The target is CowN, a bacterial protein that helps sustain nitrogen fixation.

Target sequence: MTRPNLHPDAANARYISFKDLDCDGNARLVMNLIEEFTADPAQKSPFWDYFLGKRNPKSGPKPDDLFLIHANINQIRELFEECGDDEAQDLLTWVEEACC

Starting nanobody, numbered sequentially along the chain: QVQLQESGGGLVQAGGSLRLSCAASGSIFSLNAVDWDRQAPGKQRELVATIFEDGSTNYADSVKGRFTISRDNAKNTVYLQMNSLKPEDTAVYYCNAFVETEAGEEEMYWGQGTQVTVSS

Modelled complex:
């Protein structure tokens, strides 16, 4: 799997922006990145279908994004490492460390 | 339409055991994954255990060695065997299931929960 290099200005702006967001905002950014990376057919798997399905259940309470991220932190880290996105990995580390 | 029904909760003394069941009914081709979550009053929801269609499992560290998740595909039922129960295990336990329907859709369902109370 490959990801195009980020434009330097976009990488800097995104990195600064996520440090200005709270835990819920940064959790949403993590979820958006997961959706982006798993849209690549090379990253499709039963696990990612299951994970994304939990976010939008047909019945019952909708779990918050922080719960889903912390419950699956190792799988998300592996995805972000495989995609080679250093900003995504930094964001995930921030959420893991600051948003217990 | 799919429905999940949890059962098997109740009051038990510390050190005791309970077996929870999550029975899925409706137009189900396959239970692709089933979780047990729990939530105690005033606490955040916690993922306890997951079982996938291939039989692989994951457990929260707080329950490893004490809880066992298993499935019976013929009955569309998933079990949580809870041994060596502690007062800290007191919570409402919810099953949730990622289901492939007979129409080929993949959908996520949650049950209504079953209370487990562990007295000291």
């Amino acid at each position: 799997m490959t990801r195009p290099n980020l434009h330097p200005d976009a990488a800097n702006a995104r990195y600064i922006s996520f440090k200005d967001l709270d835990c819920d905002g940064n959790a949403r950014l993590v979820m958006n990145l997961i959706e982006e990376f798993t849209a690549d057919p090379a990253q499709k798997s039963p696990f990612w279908d299951y994970f994304l399905g939990k976010r939008n259940p047909k019945s019952g309470p909708k779990p918050d994004d922080l719960f889903l991220i912390h419950a699956n932190i190792n799988q998300i880290r592996e995805l972000f490492e495989e995609c080679g996105d250093d900003e995504a990995q930094d964001l995930l580390t921030w959420v893991e460390e600051a948003c217990c | 339409q799919v429905q999940l029904q949890e059962s098997g909760g109740g009051l038990v003394q510390a050190g005791g055991s309970l077996r929870l069941s999550c029975a899925a009914s409706g137009s189900i081709f396959s239970l692709n994954a089933v979780d047990w979550d729990r939530q105690a009053p005033g606490k955040q929801r916690e993922l306890v255990a997951t079982i996938f269609e291939d039989g692989s499992t994951n457990y929260a560290d707080s329950v490893k060695g004490r809880f066992t998740i298993s499935r019976d595909n013929a009955k569309n039922t998933v079990y949580l065997q809870m041994n060596s129960l502690k007062p800290e295990d007191t919570a409402v336990y919810y099953c949730n299931a990622f289901v492939e329907t007979e129409a080929g859709e993949e959908e996520m369902y949650w049950g209504q929960g079953t209370q487990v109370t562990v007295s000291s």

The site comprised a helical face (D49, Y50, G53, K54, F67, A71) and a loop running from P57 to P63, covered by the binder's CDRs and adjoining framework. All structures and mutation effects were computed, not measured.

In silico, the first step, A to S at position 33, lowered affinity for the target. The binder's A33, in CDR1, had packed on target Y50, and the variant could not be placed confidently. A hydroxyl may have been unwelcome against that ring.

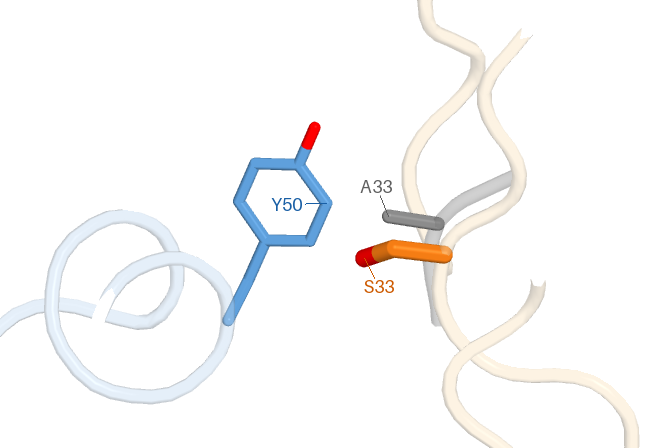
A to S at position 33 near target Y50, with the old side chain gray, the new one orange and target residues blue. Only one of the repeated predictions is pictured each time, with dashes for its possible hydrogen bonds; the discussion ignores those that don't recur across predictions.

Y to P at position 109 yielded a looser predicted binder, with no reliable pose. The CDR3 tyrosine had rested on target K58. Proline removes that ring and restricts the backbone, either of which could have mattered.

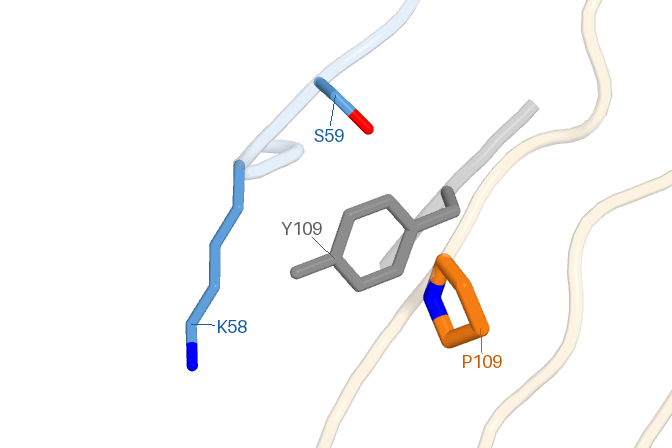
Y to P at position 109, with target K58 and S59.

Carrying D to S at position 35 and T to P at position 50, the binder roughly matched the running best in predicted binding, and neither mutation was kept. In CDR1, serine retained the aspartate's hydrogen bond and packing with target Y50 but lost its salt bridge to target K54. Binder D37 took up that bridge and the CDR2 proline packed on target Y50, perhaps offsetting the loss.

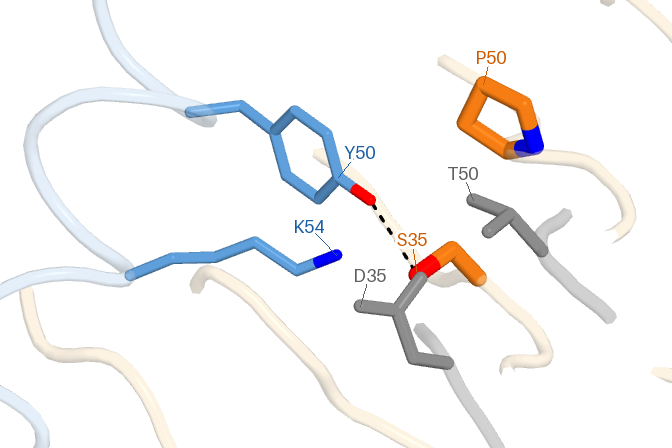
D to S at position 35 and T to P at position 50, with target Y50 and K54.

N to D at position 96 left computed affinity about the same and was not retained. Both CDR3 side chains only grazed target K54, so the added charge formed no salt bridge.

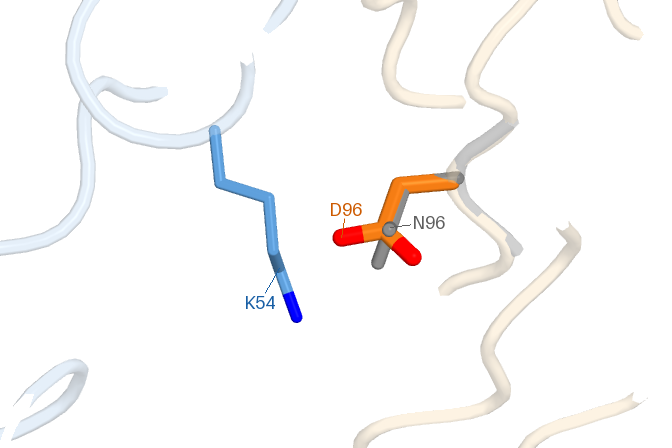
N to D at position 96, with target K54.

F to H at position 52 and F to Y at position 98 together gave a weaker modelled binder. Both phenylalanines had packed on target Y50, the one in CDR3 also on target D49, and no dependable pose remained. More polar rings may have suited this patch poorly, though the two mutations were not separated.

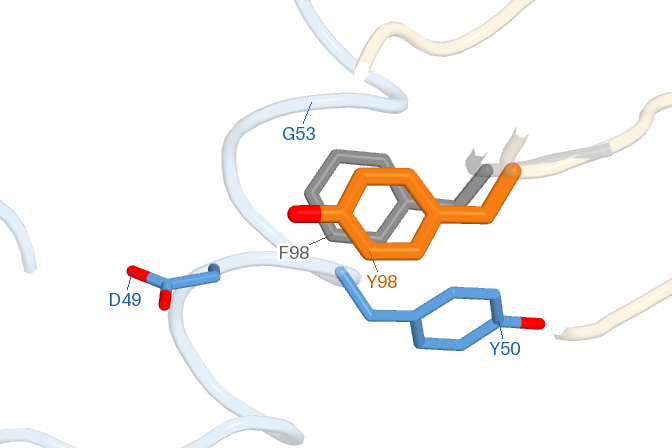
F to Y at position 98, with target D49, Y50 and G53.

With T to W at position 50, the binder far outperformed the running best in predicted binding and replaced it. Threonine had hardly reached target Y50, whereas tryptophan packed on target F47, probably filling unused space with its large ring. Binder D37 also gained a salt bridge to target K54, and binder F52 reached target P46.

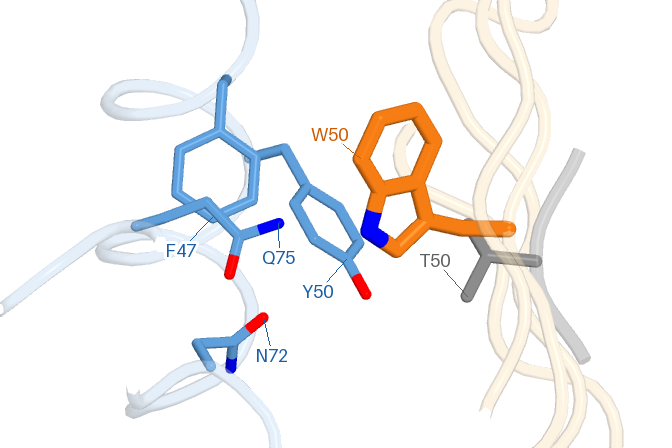
T to W at position 50, with target F47, Y50, N72 and Q75.

In silico, N to L at position 32 with F to I at position 52 made little difference to affinity, and the pair was dropped. Binder position 32 had no stable contact either way, and isoleucine covered target P46, F47 and Y50 as phenylalanine had. Binder W50 added packing on target Y50 and Q75 and a hydrogen bond to N72, while binder D37 left target F67.

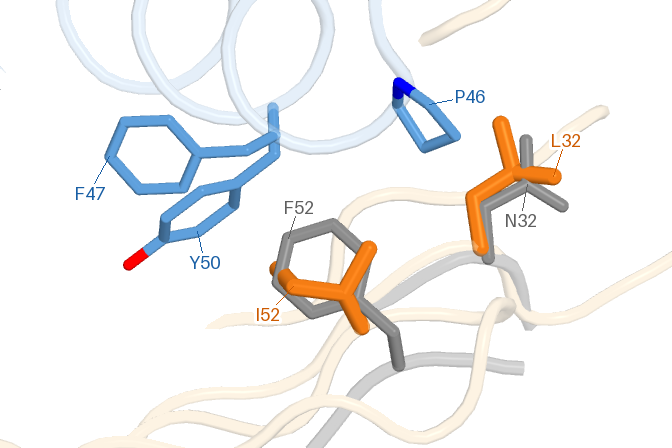
N to L at position 32 and F to I at position 52, with target P46, F47 and Y50.

D to L at position 35 yielded a much looser predicted binder that could not be positioned with confidence. Leucine can supply neither the hydrogen bond to target Y50 nor the salt bridge to K54, which likely explained the drop.

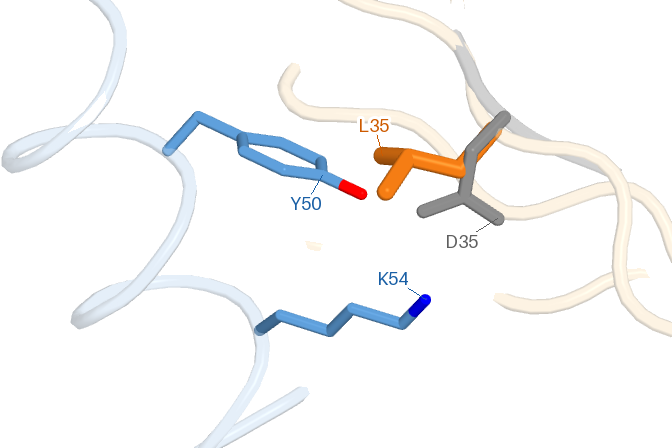
D to L at position 35, overlaid on the earlier design's pose, with target Y50 and K54.

Bearing D to K at position 35 and Y to F at position 109, the binder fell far below the running best in modelled binding and had no trustworthy pose. A lysine facing target K54 would turn attraction into repulsion. That was the likelier cause, although the loss of the tyrosine hydroxyl near target K58 was not tested alone.

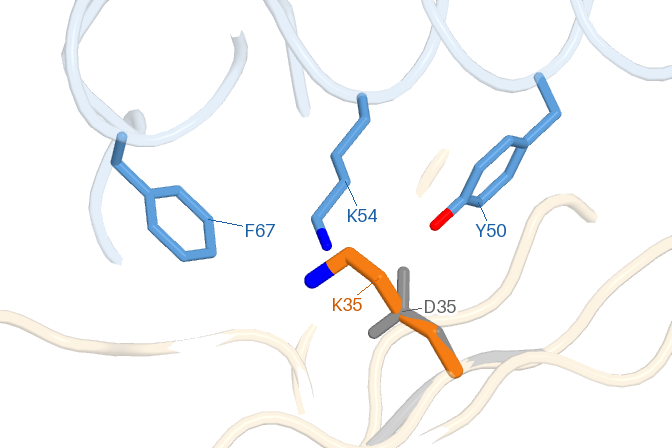
D to K at position 35, overlaid on the earlier design's pose, with target Y50, K54 and F67.

F to I at position 52 with V to I at position 99 raised computed affinity, making a new running best. Binder I52 again covered target P46, F47 and Y50, and binder W50 again extended to target Y50, N72 and Q75, though packing on target F67 was lost. Binder position 99, in CDR3, made no lasting contact. The contacts did not explain why this pair gained when the earlier pair containing I52 had not, so neither mutation could be credited alone.

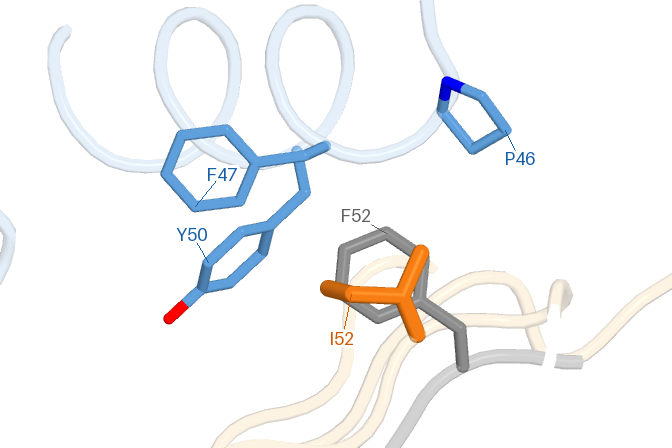
F to I at position 52, with target P46, F47 and Y50.

I to V at position 52 produced a far weaker predicted binder, without a credible pose. One carbon shorter, valine may have been too small to span target P46, F47 and Y50.

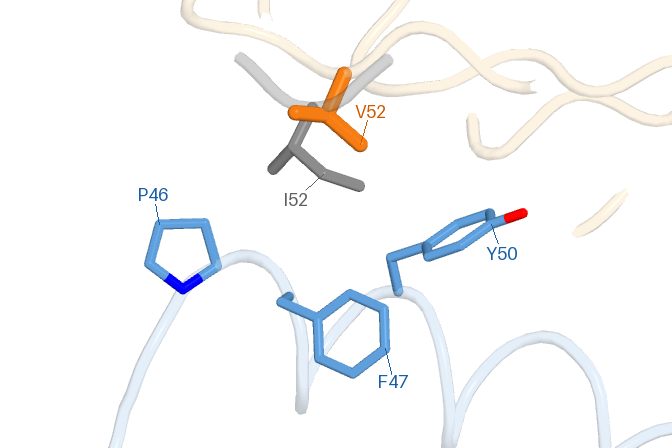
I to V at position 52, with target P46, F47 and Y50.

With I to P at position 52, the binder greatly underperformed the running best in modelled binding, and its placement was again uncertain. Proline has less reach toward the same patch and may also have distorted CDR2.

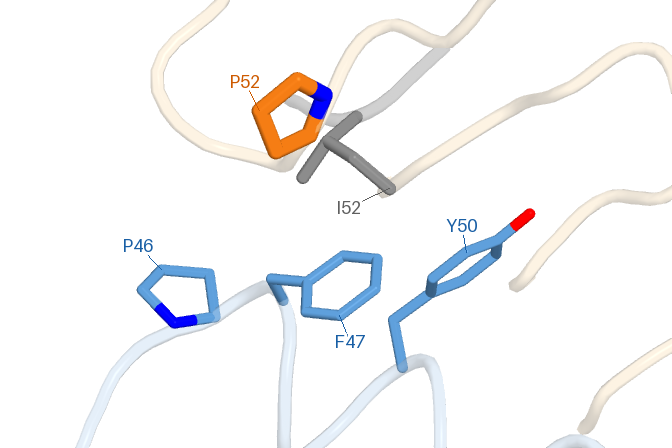
I to P at position 52, with target P46, F47 and Y50.

In silico, W to G at position 50 with F to D at position 98 sharply lowered affinity, leaving no reliable pose. The tryptophan had contacted target F47, Y50, N72 and Q75, and the phenylalanine target D49, Y50 and G53. Losing both rings and putting an acid beside target D49 could each have contributed.

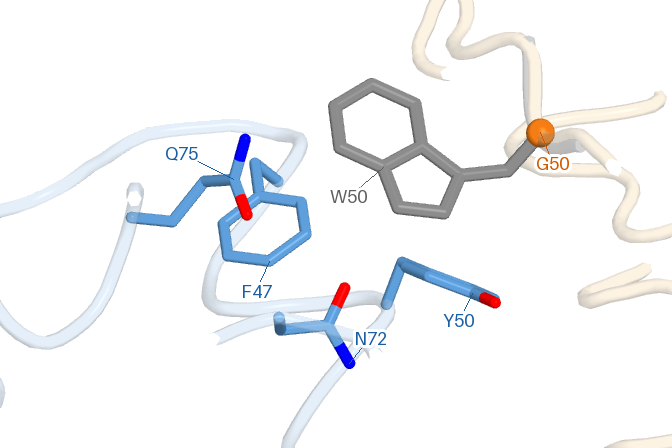
W to G at position 50, overlaid on the earlier design's pose, with target F47, Y50, N72 and Q75.

E to D at position 107 yielded a tighter predicted binder, which became the running best. The shorter CDR3 acid kept its packing on target K58 and its hydrogen bond to that residue's backbone, but left P57. Binder E106 no longer sat near the like charge of target D49, and binder R45 regained target F67, suggesting an indirect benefit.

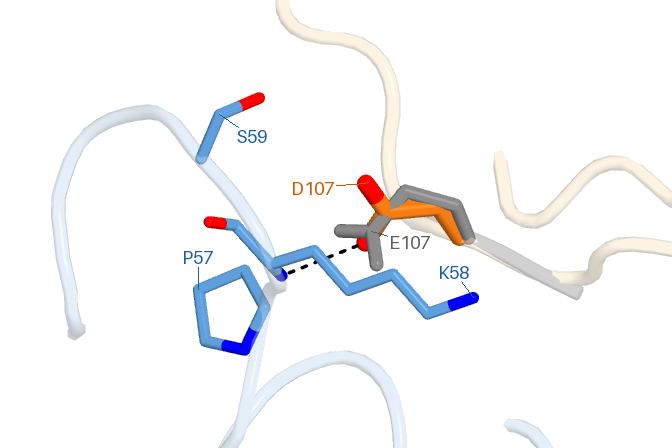
E to D at position 107, with target P57, K58 and S59.

Carrying N to H at position 96 and E to S at position 105, the binder trailed the running best in computed binding. Before and after, these CDR3 positions only brushed target K54 and K58, respectively. Despite new hydrogen bonds to the target loop, binder W110 lost packing on target K54 and P57, and binder R45 on target F67, which may have cost more.

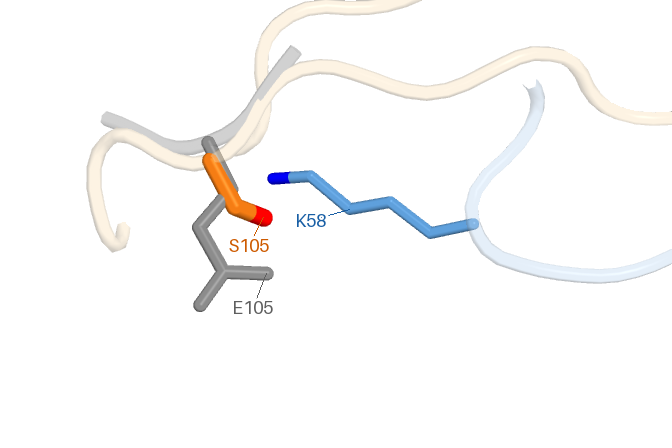
E to S at position 105, with target K58.

F to L at position 98 with E to T at position 105 greatly reduced predicted affinity. Leucine kept target D49 but lost Y50 and G53, and threonine made no consistent contact. Binder D107 and W110 lost their hydrogen bonds to the target loop, and binder E106 returned near target D49. The missing ring was a plausible cause, but was not isolated.

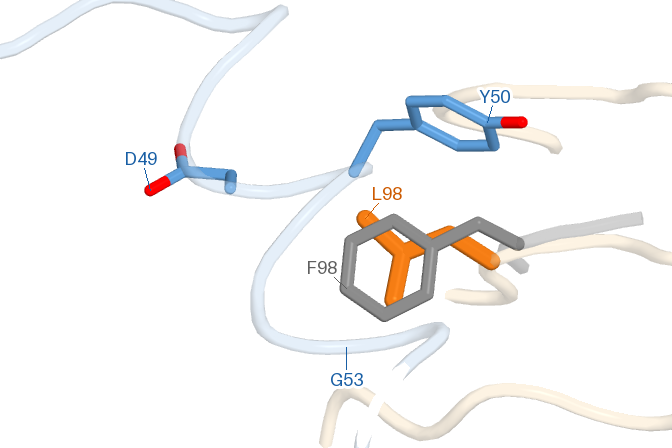
F to L at position 98, with target D49, Y50 and G53.

I to L at position 52 gave a looser modelled binder. Leucine still touched target P46, F47 and Y50, but binder W110 lost its packing on target P57 and its hydrogen bond to the S59 backbone. The different branching may have shifted how the binder sat.

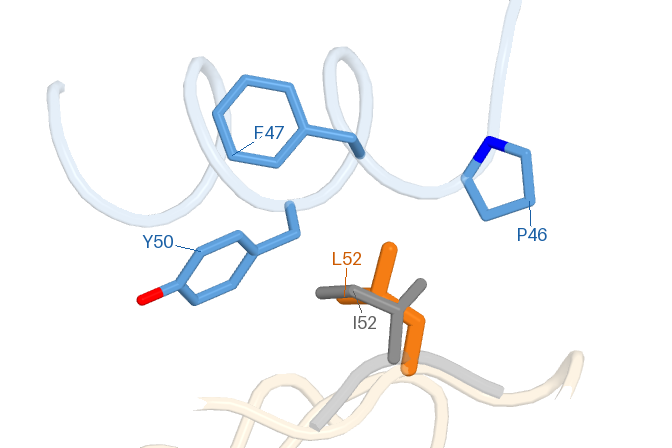
I to L at position 52, with target P46, F47 and Y50.

With D to N at position 35, the binder lagged far behind the running best in predicted binding and lacked a convincing pose. Asparagine is similar in size and can hydrogen bond, which pointed to the lost charge opposite target K54. Serine had been tolerated, but in an earlier design and alongside another mutation, and the contacts did not fully explain the difference.

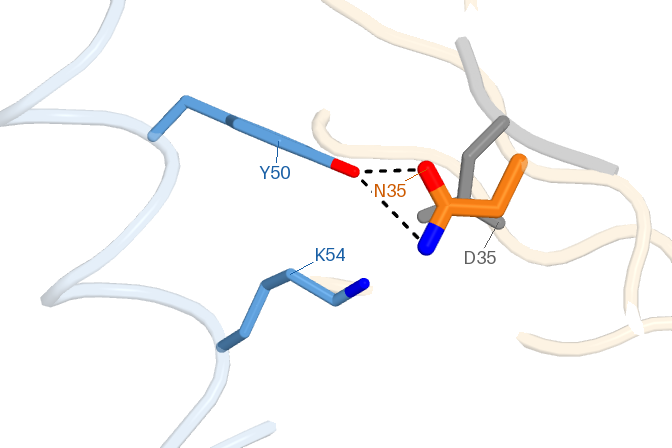
D to N at position 35, overlaid on the earlier design's pose, with target Y50 and K54.

In silico, W to K at position 50 with E to K at position 106 lowered affinity greatly. Binder K50 hydrogen bonded to target N72 and the A71 backbone but gave up the packing on F47, Y50 and Q75. Binder K106 formed a salt bridge with target D49, where glutamate had only skimmed target K58. The new polar contacts apparently could not replace the ring's packing.

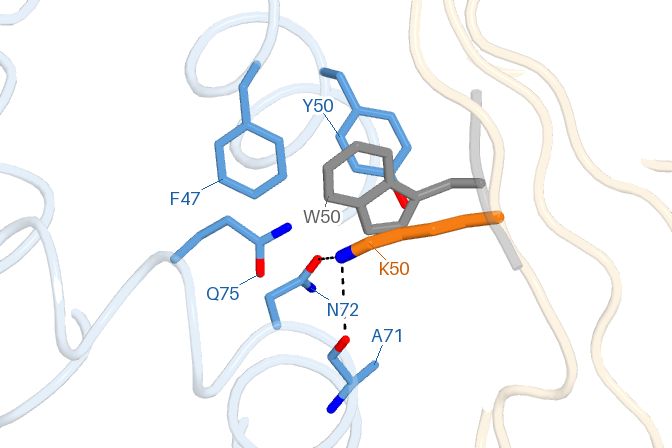
W to K at position 50 and E to K at position 106, with target F47, Y50, A71, N72 and Q75.

The best design carried T to W at position 50, F to I at position 52, V to I at position 99 and E to D at position 107. It had a confidently modelled interface and was predicted to bind far better than the start.

Final sequence: QVQLQESGGGLVQAGGSLRLSCAASGSIFSLNAVDWDRQAPGKQRELVAWIIEDGSTNYADSVKGRFTISRDNAKNTVYLQMNSLKPEDTAVYYCNAFIETEAGEEDMYWGQGTQVTVSS

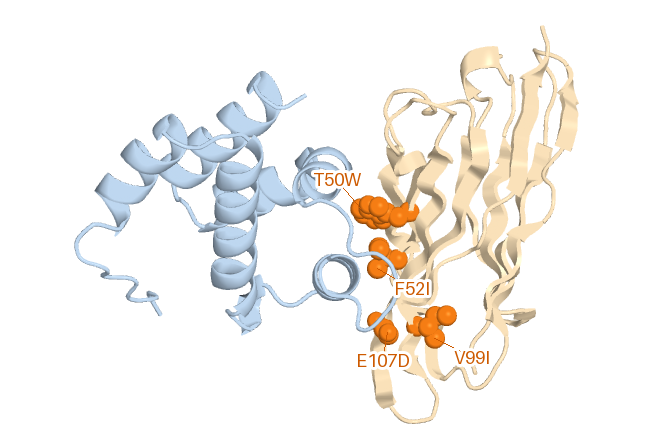
The final complex, with the target pale blue, the binder pale orange and the changed side chains as orange spheres.

The predictions favored enclosing target Y50 and its helical neighbors with nonpolar side chains: a large tryptophan at binder position 50, isoleucine at 52 (with phenylalanine workable), a small alanine at 33 and, on evidence from paired mutations only, phenylalanine at 98. They favored aspartate at binder position 35, serving both target Y50 and K54, with binder D37 adding a second salt bridge. The target loop was best held by a short acid at binder position 107 and by the framework's W110, each hydrogen bonding to its backbone. They disfavored leucine, asparagine or lysine at binder position 35, valine, proline or leucine at 52, serine at 33, proline at 109, and trading aromatic packing for polar contacts.